The target is phosphoglycolate phosphatase from Bacillota.

Target sequence: MKRRISHIFWDWNGTLLDDVGAALASVNDMLAARGLSPITLEVYRRCVDTPIIRFYEQLFDLEKEDYNDLLAGYNDGYEKHLAECGLSPGALHTLQAIRETGARQIVVSSCEQTQLDKYVSLFGAAPYFDAVLGAANFYAENKTGRALSYMQTHAIDGAAVLVIGDLTGDFEMARRLGASCILISTGHHPSEVLSRCRVPLAGCFDDIERLLKENYRIAAP

Starting minibinder: RKRKIAAMIAFFDEMAAEKKKHREERKKLAKKWSEEELKKFDEDFDQWYRDALTKFFEELAKIPD

A model of the two together, with the target as the first chain:
């Protein structure tokens, strides 16, 4: 008895967009500028599991650093390194496979709408999505509210929605939507943290496709 | 592809400089301006930045892959 899914709500950063390398490179640029040794991806993911200030406390001397300058420096480096990023391996194949079922696909992201639209187009993913839901401004906004509003406007039942993302926050969003969730461990949160959500966990996009077939009936609305 | 990457790096370096100028000016204005005045200052910069992004990506699309 497989649950019917008619809508896939995709996270962008760390899920469809393979941006973890840009995040790591930005942090390592900041460390190098201070004469400090680079960190590995494994260390990065372990640090991201903490509140954001604790991330910086682990890597920088906050008695010597202006915290807001650290945040700005990270963001600037991240944006520059993003130029070298692309879609996650297998992402286009998975998007095409889901489109062939007739199921609808939506991006829901904390990224500002203008920037999100440009990157989605740049990487050739735009044709796969009914909607691309970014933030109205460059400040943190609750993407769950935007997803709920979209669902209400289009009469989408949460029971027919599957959220796919790389953060525990994506699981929390799925719960508030009444939706199912798959998490992927190739993004920003480490698999140990994601496993606590007790939802299917993918190690790559091939795993996502397998989990979709095993757990759900993916079909048109 | 390499030309698009180089153009993106240069653009975001320029934007980082503009964002730094905005933050520095904001610190000066915060000593005298109300929260509402500062909000408008931030919103005007955000709109400028969105326009810059739009123009840049339109030009980027003209570069061969």
């Amino acid at each position: 008895m497989k649950r019917r899914i008619s809508h896939i709500f995709w996270d962008w950063n760390g899920t469809l967009l393979d941006d973890v390398g840009a995040a790591l490179a930005s942090v390592n640029d900041m460390l190098a500028a201070r004469g400090l040794s680079p960190i590995t991806l494994e260390v990065y993911r372990r640090c991201v599991d903490t509140p954001i200030i604790r991330f910086y406390e682990q890597l920088f001397d906050l008695e010597k650093e202006d915290y807001n300058d650290l945040l700005a420096g990270y963001n600037d480096g991240y944006e520059k390194h993003l130029a070298e990023c692309g879609l996650s391996p297998g992402a286009l194949h998975t998007l095409q496979a889901i489109r062939e079922t007739g199921a609808r696909q939506i991006v829901v992201s904390s990224c500002e709408q203008t920037q999100l639209d440009k990157y989605v187009s740049l990487f050739g993913a735009a044709p796969y999505f009914d909607a691309v839901l970014g933030a109205a401004n460059f400040y943190a906004e609750n993407k769950t509210g935007r997803a709920l509003s979209y669902m209400q406007t289009h009469a989408i039942d949460g029971a027919a929605v599957l959220v796919i993302g790389d953060l525990t926050g994506d699981f929390e969003m799925a719960r508030r939507l009444g939706a199912s969730c798959i998490l992927i461990s190739t993004g920003h949160h480490p698999s140990e943290v994601l496993s606590r959500c007790r939802v299917p966990l993918a190690g790559c996009f091939d795993d996502i496709e397998r989990l979709l077939k095993e757990n759900y009936r993916i079909a048109a609305p | 592809r390499k030309r698009k990457i180089a153009a993106m790096i240069a653009f975001f370096d320029e934007m980082a400089a503009e964002k730094k100028k905005h933050r520095e000016e904001r610190k000066k204005l915060a000593k005298k301006w109300s929260e509402e005045e500062l909000k408008k200052f931030d919103e005007d910069f955000d709109q400028w930045y969105r326009d810059a992004l739009t123009k840049f990506f339109e030009e980027l699309a003209k570069i061969p892959d």

Every structure and outcome described here is a computed prediction, and none comes from a binding experiment.

## Mutant 1: R1I+K19V+D42M

The first parent, meaning the best design so far, is the starting minibinder. Its R1, in a loop, just brushes target C85. K19, on helix 1, forms salt bridges with target D76 and E79, while D42, on helix 2, has no steady partner on the target.

The mutant is a much poorer predicted binder and cannot be placed reliably on the target. K19V is the natural suspect, since valine cannot pair with the two acidic side chains, but the other substitutions may share the blame.

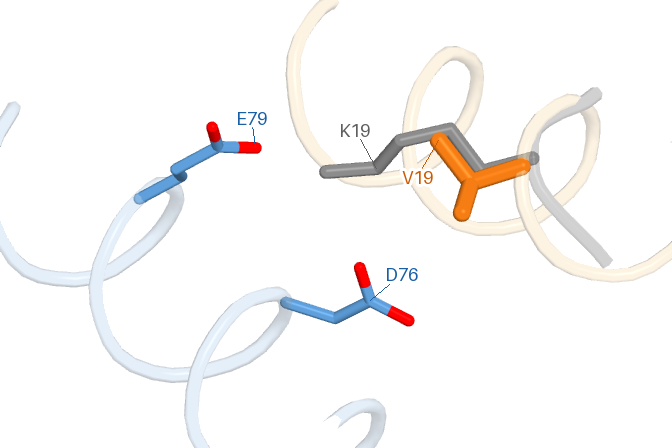
K19V near target D76 and E79, with the mutant laid onto the parent's pose and the old side chain in gray, the new one in orange and target residues in blue. Each close-up shows one of several predicted models, with close polar atoms joined by dashes; the text follows the consensus of the predictions, so the two can differ.

## Mutant 2: D13N

Binder D13, on helix 1, makes a salt bridge with target K80. Asparagine has nearly the same shape but no charge.

Predicted binding is essentially unchanged, and the parent stays. N13 only grazes K80, so this salt bridge appears dispensable, at least when a similar side chain takes the place of aspartate.

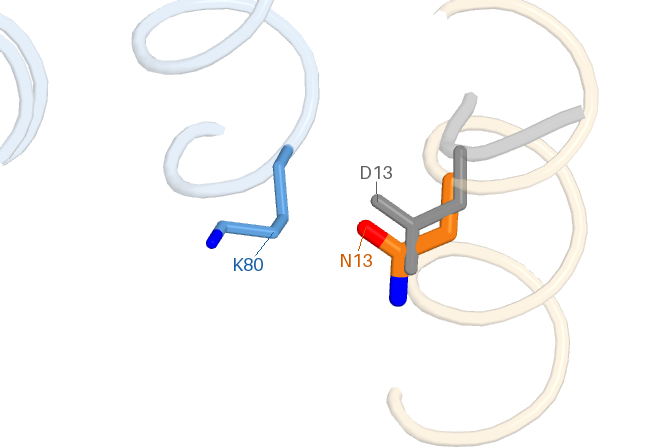
D13N beside target K80.

## Mutant 3: I9P+F12M+L53A

On binder helix 1, I9 rests against target K80 and F12 against E79. On helix 2, L53 lies against target T114 and Q115.

The modelled interaction gets weaker, and no trustworthy pose emerges. Each substitution could plausibly contribute: proline disrupts a helix, methionine lacks a flat aromatic face, and alanine fills far less space than leucine.

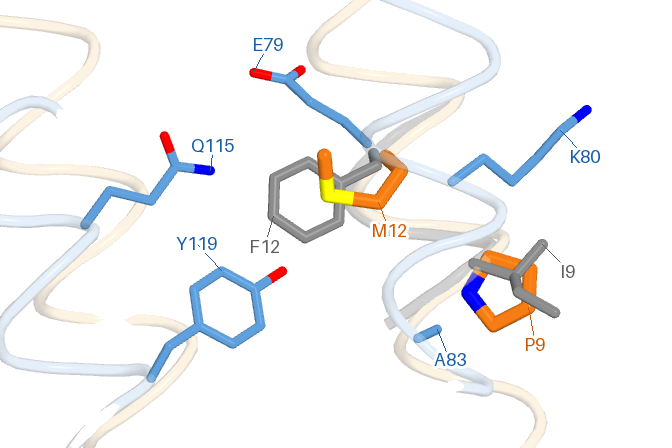
F12M and I9P, overlaid on the parent's pose, with target E79, K80, A83, Q115 and Y119.

## Mutant 4: I5V

Binder I5, near the start of helix 1, sits against target A83. Valine is shorter by one carbon.

This is a predicted gain, and the mutant becomes the parent. V5 still touches A83, and binder F12 now reaches target K80 as well. The smaller side chain may let the helix settle a little differently, though the contacts do not establish that.

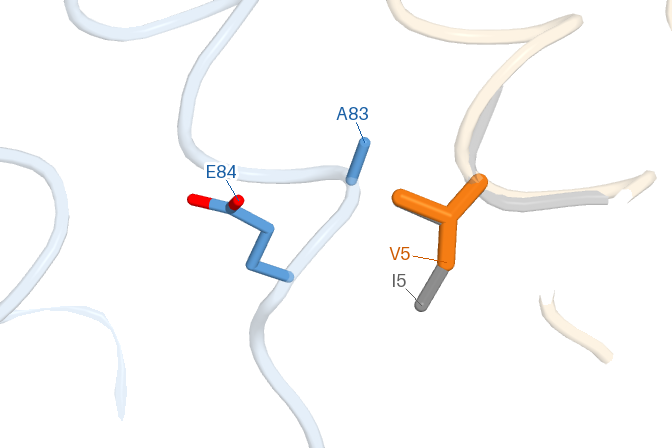
I5V with target A83 and E84.

## Mutant 5: M8K

Binder M8, on helix 1, nestles among target A83, Y119 and L122. Lysine is also long and flexible, but ends in a positive charge.

A large predicted loss follows, with no dependable placement of the binder. This patch of the target is mostly nonpolar, so lysine would probably have to shed water without finding an acidic partner in return.

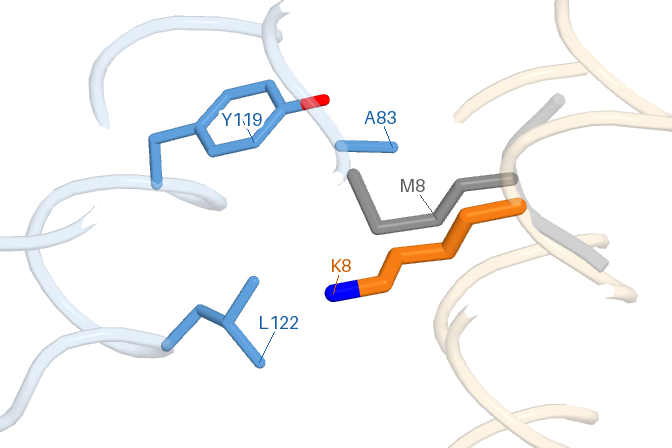
M8K with target A83, Y119 and L122.

## Mutant 6: F12W

In the parent, F12 lies against target E79 and K80. Tryptophan offers a larger ring system and an NH group that can donate a hydrogen bond.

The modelled interaction gets stronger, and F12W is carried forward alongside I5V. W12 keeps the old contacts, extends to target Q115 and Y119, and hydrogen bonds to Y119. Binder L53 also picks up target T114, a contact it had in the starting design. The likely advantage is that tryptophan spans the space between neighboring target helices while adding a polar anchor.

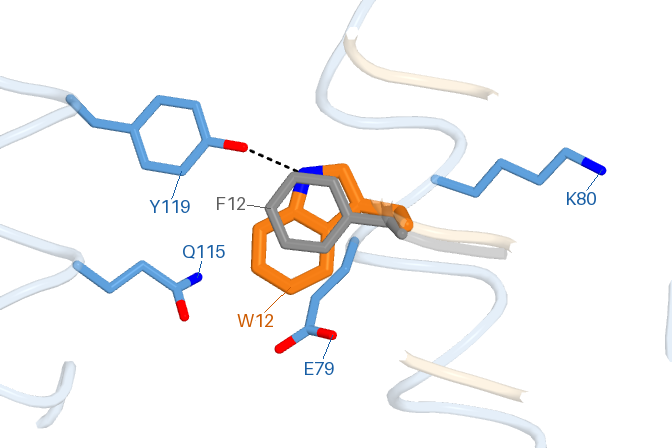
F12W among target E79, K80, Q115 and Y119.

## Mutant 7: D13Q

Binder D13 both leans on target K80 and forms a salt bridge with it. Glutamine is neutral and one carbon longer.

The result is a far poorer predicted binder, whose position on the target is uncertain. Losing the charge is unlikely to be the whole explanation, because asparagine was tolerated. The extra length may fit badly, or the salt bridge may matter more now that the parent carries V5 and W12.

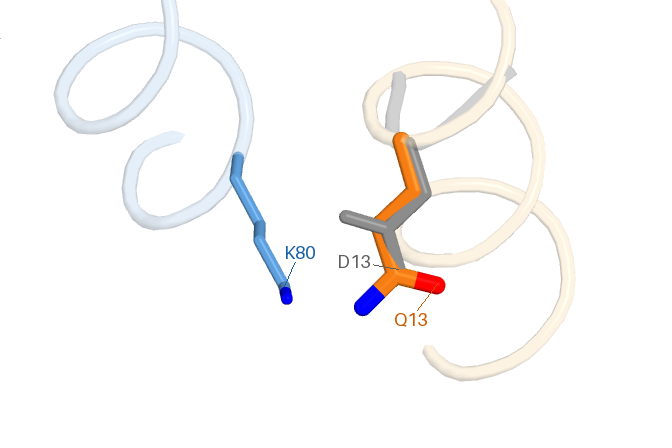
D13Q next to target K80, superimposed on the parent's pose.

## Mutant 8: L53I

Binder L53 contacts target T114 and Q115. Isoleucine has the same atoms, but branches closer to the backbone.

Predicted binding falls sharply, and the model finds no convincing arrangement for the pair. With size and hydrophobicity nearly constant, shape is the probable cause. The early branch may crowd the binder's own helix or miss the space that leucine fills.

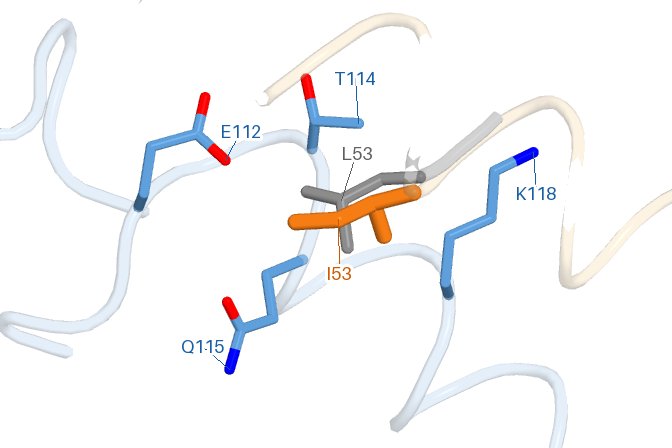
L53I, laid onto the parent's pose, with target E112, T114, Q115 and K118.

## Mutant 9: T54N

Binder T54, on helix 2, rests against target K118. Asparagine replaces its methyl and hydroxyl groups with an amide.

The modelled interaction gets much weaker, leaving the pose unresolved. Threonine's methyl may suit the hydrocarbon stem of the lysine better than an amide does, although so modest a contact does not readily explain the size of the drop.

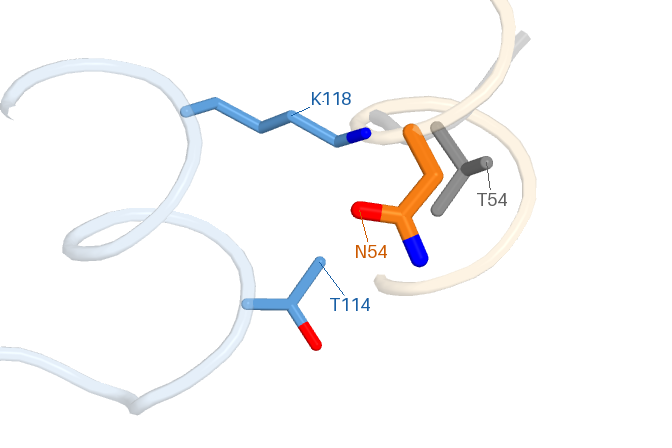
T54N near target T114 and K118, shown on the parent's pose.

## Mutant 10: M8L+L53I+T54N

This mutant combines the previous two substitutions, at the binder residues facing target T114, Q115 and K118, with leucine in place of M8, which touches target A83, Y119 and L122.

It is a large predicted loss, again without a reliable pose. L53I and T54N each do comparable damage alone, so we learn only that M8L does not rescue them. Whether leucine suits position 8 remains open.

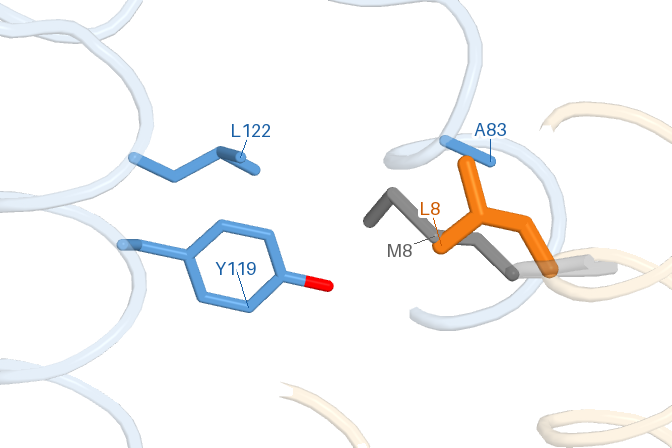
M8L with target A83, Y119 and L122, overlaid on the parent's pose.

## Mutant 11: W12Y+D13Q+F57T

Binder W12 touches target E79, K80, Q115 and Y119, hydrogen bonding to the last, and D13 pairs with K80. F57, on helix 2, lies against target K118 and Y119.

Predicted binding is much weaker, and the binder has no well-defined placement. D13Q could account for that by itself. Shrinking two aromatic side chains that meet Y119 may add to the harm, but their effects cannot be separated here.

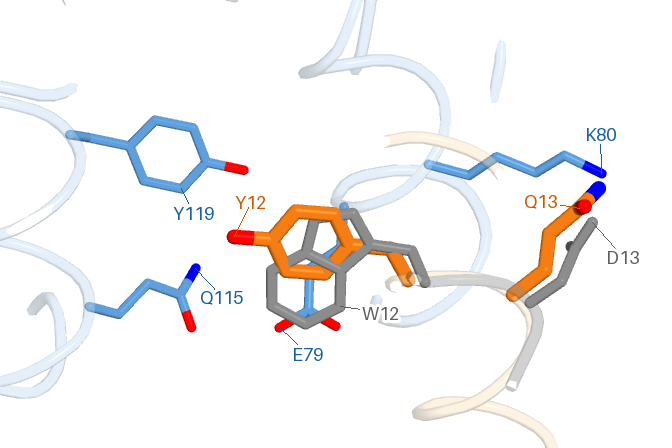
W12Y and D13Q, superimposed on the parent's pose, with target E79, K80, Q115 and Y119.

## Mutant 12: R3A+D42E+Y49R

Binder R3, on helix 1, makes no lasting target contact, and D42 only skims target Y139. Y49, on helix 2, hydrogen bonds to target E79 and sits against F138.

The mutant is a better predicted binder and takes over as parent with all three substitutions. A3 still has no steady partner, and E42 still just grazes Y139. R49 keeps the F138 contact but loses the hydrogen bond. Elsewhere, binder L53 gains target F138 and binder F57 gains target L122.

Helix 2 therefore seems to sit more snugly. Arginine can lie well against an aromatic ring, and alanine and glutamate both favor helices, but no single substitution can be given the credit.

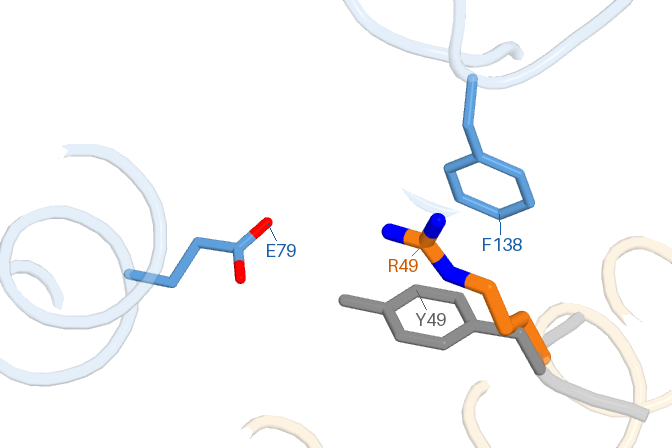
Y49R with target E79 and F138.

## Mutant 13: K19E+D46L+L53M

Binder K19 bridges to target D76 and E79. On helix 2, D46 touches target F138, and L53 now contacts T114, Q115 and F138.

The modelled interaction weakens greatly, and no credible pose remains. K19E puts a negative charge beside two acidic residues, making repulsion a likely factor. That would agree with the first mutant, which also lacks this lysine, though both include other substitutions.

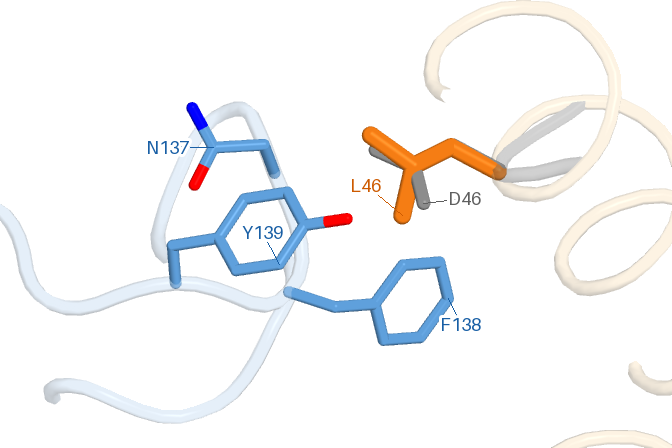
D46L near target N137, F138 and Y139, laid onto the parent's pose.

## Mutant 14: F57I

Binder F57 lies across target K118, Y119 and L122. Isoleucine is also hydrophobic, but smaller and without a ring.

Here the predicted loss is large. I57 holds on to K118 alone, and binder L53 loses target T114 and F138. The ring apparently provides the reach needed for Y119 and L122, and may help seat the neighboring turn of helix 2.

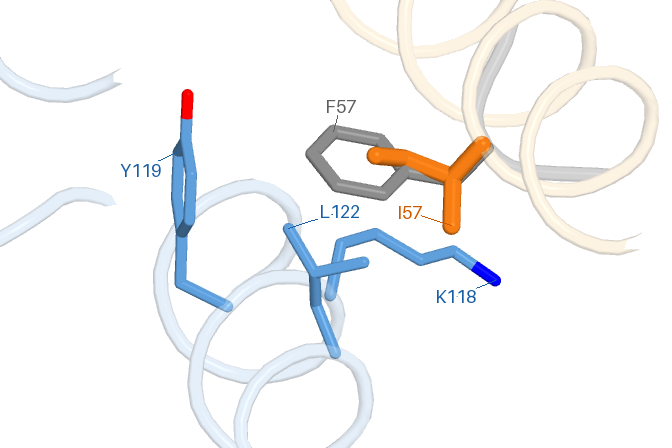
F57I with target K118, Y119 and L122.

## Mutant 15: R49V+R50W+T54I

All three positions are on binder helix 2. R49 touches target F138, R50 stretches along E112, T114 and F138, and T54 meets K118.

The mutant is a far poorer predicted binder, with no clear docking position. Replacing both arginines removes positive charge near target E79 and E112, and this partly polar surface may be ill suited to three hydrophobic replacements. Their individual roles are unknown.

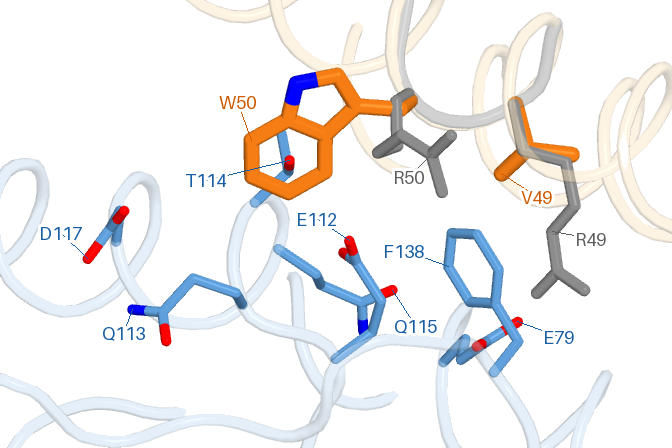
R50W and R49V, overlaid on the parent's pose, with target E79, E112, T114, Q115 and F138 among the surrounding residues.

## The final design

The best design overall is mutant 12, which carries R3A+I5V+F12W+D42E+Y49R. It shows a large predicted gain over the start, and its interface is modelled with confidence.

Final sequence: RKAKVAAMIAFWDEMAAEKKKHREERKKLAKKWSEEELKKFEEDFDQWRRDALTKFFEELAKIPD

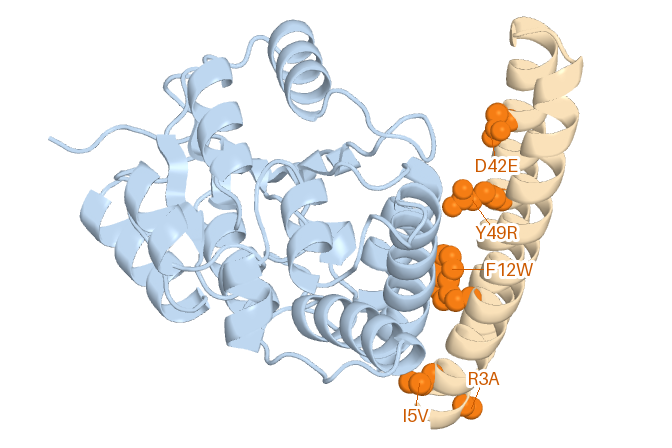
The final complex, with the target in pale blue, the binder in pale orange and side chains that differ from the start as orange spheres.

## What this target wants

The predictions favor a binder whose two helices gather nonpolar side chains around target Y119 and L122. On helix 1, that means methionine over lysine at position 8 and tryptophan over phenylalanine at 12, with a compact valine at 5 against target A83. On helix 2, they favor leucine at 53, threonine at 54 and the aromatic ring of F57, while L60 also touches target L122.

Around this core, the favored design places K19 against target D76 and E79, and D46, R49 and R50 against target F138, although substitutions at these positions were only tried in combination. Position 13, facing target K80, seems to need a short side chain: aspartate, or asparagine in the starting design.

The predictions argue against a positive charge at binder position 8, glutamine at 13, asparagine at 54 and isoleucine at 53 or 57. With less certainty, they also discourage proline within helix 1, removing the positive charge at 19, and trading the arginines at 49 and 50 for hydrophobic residues.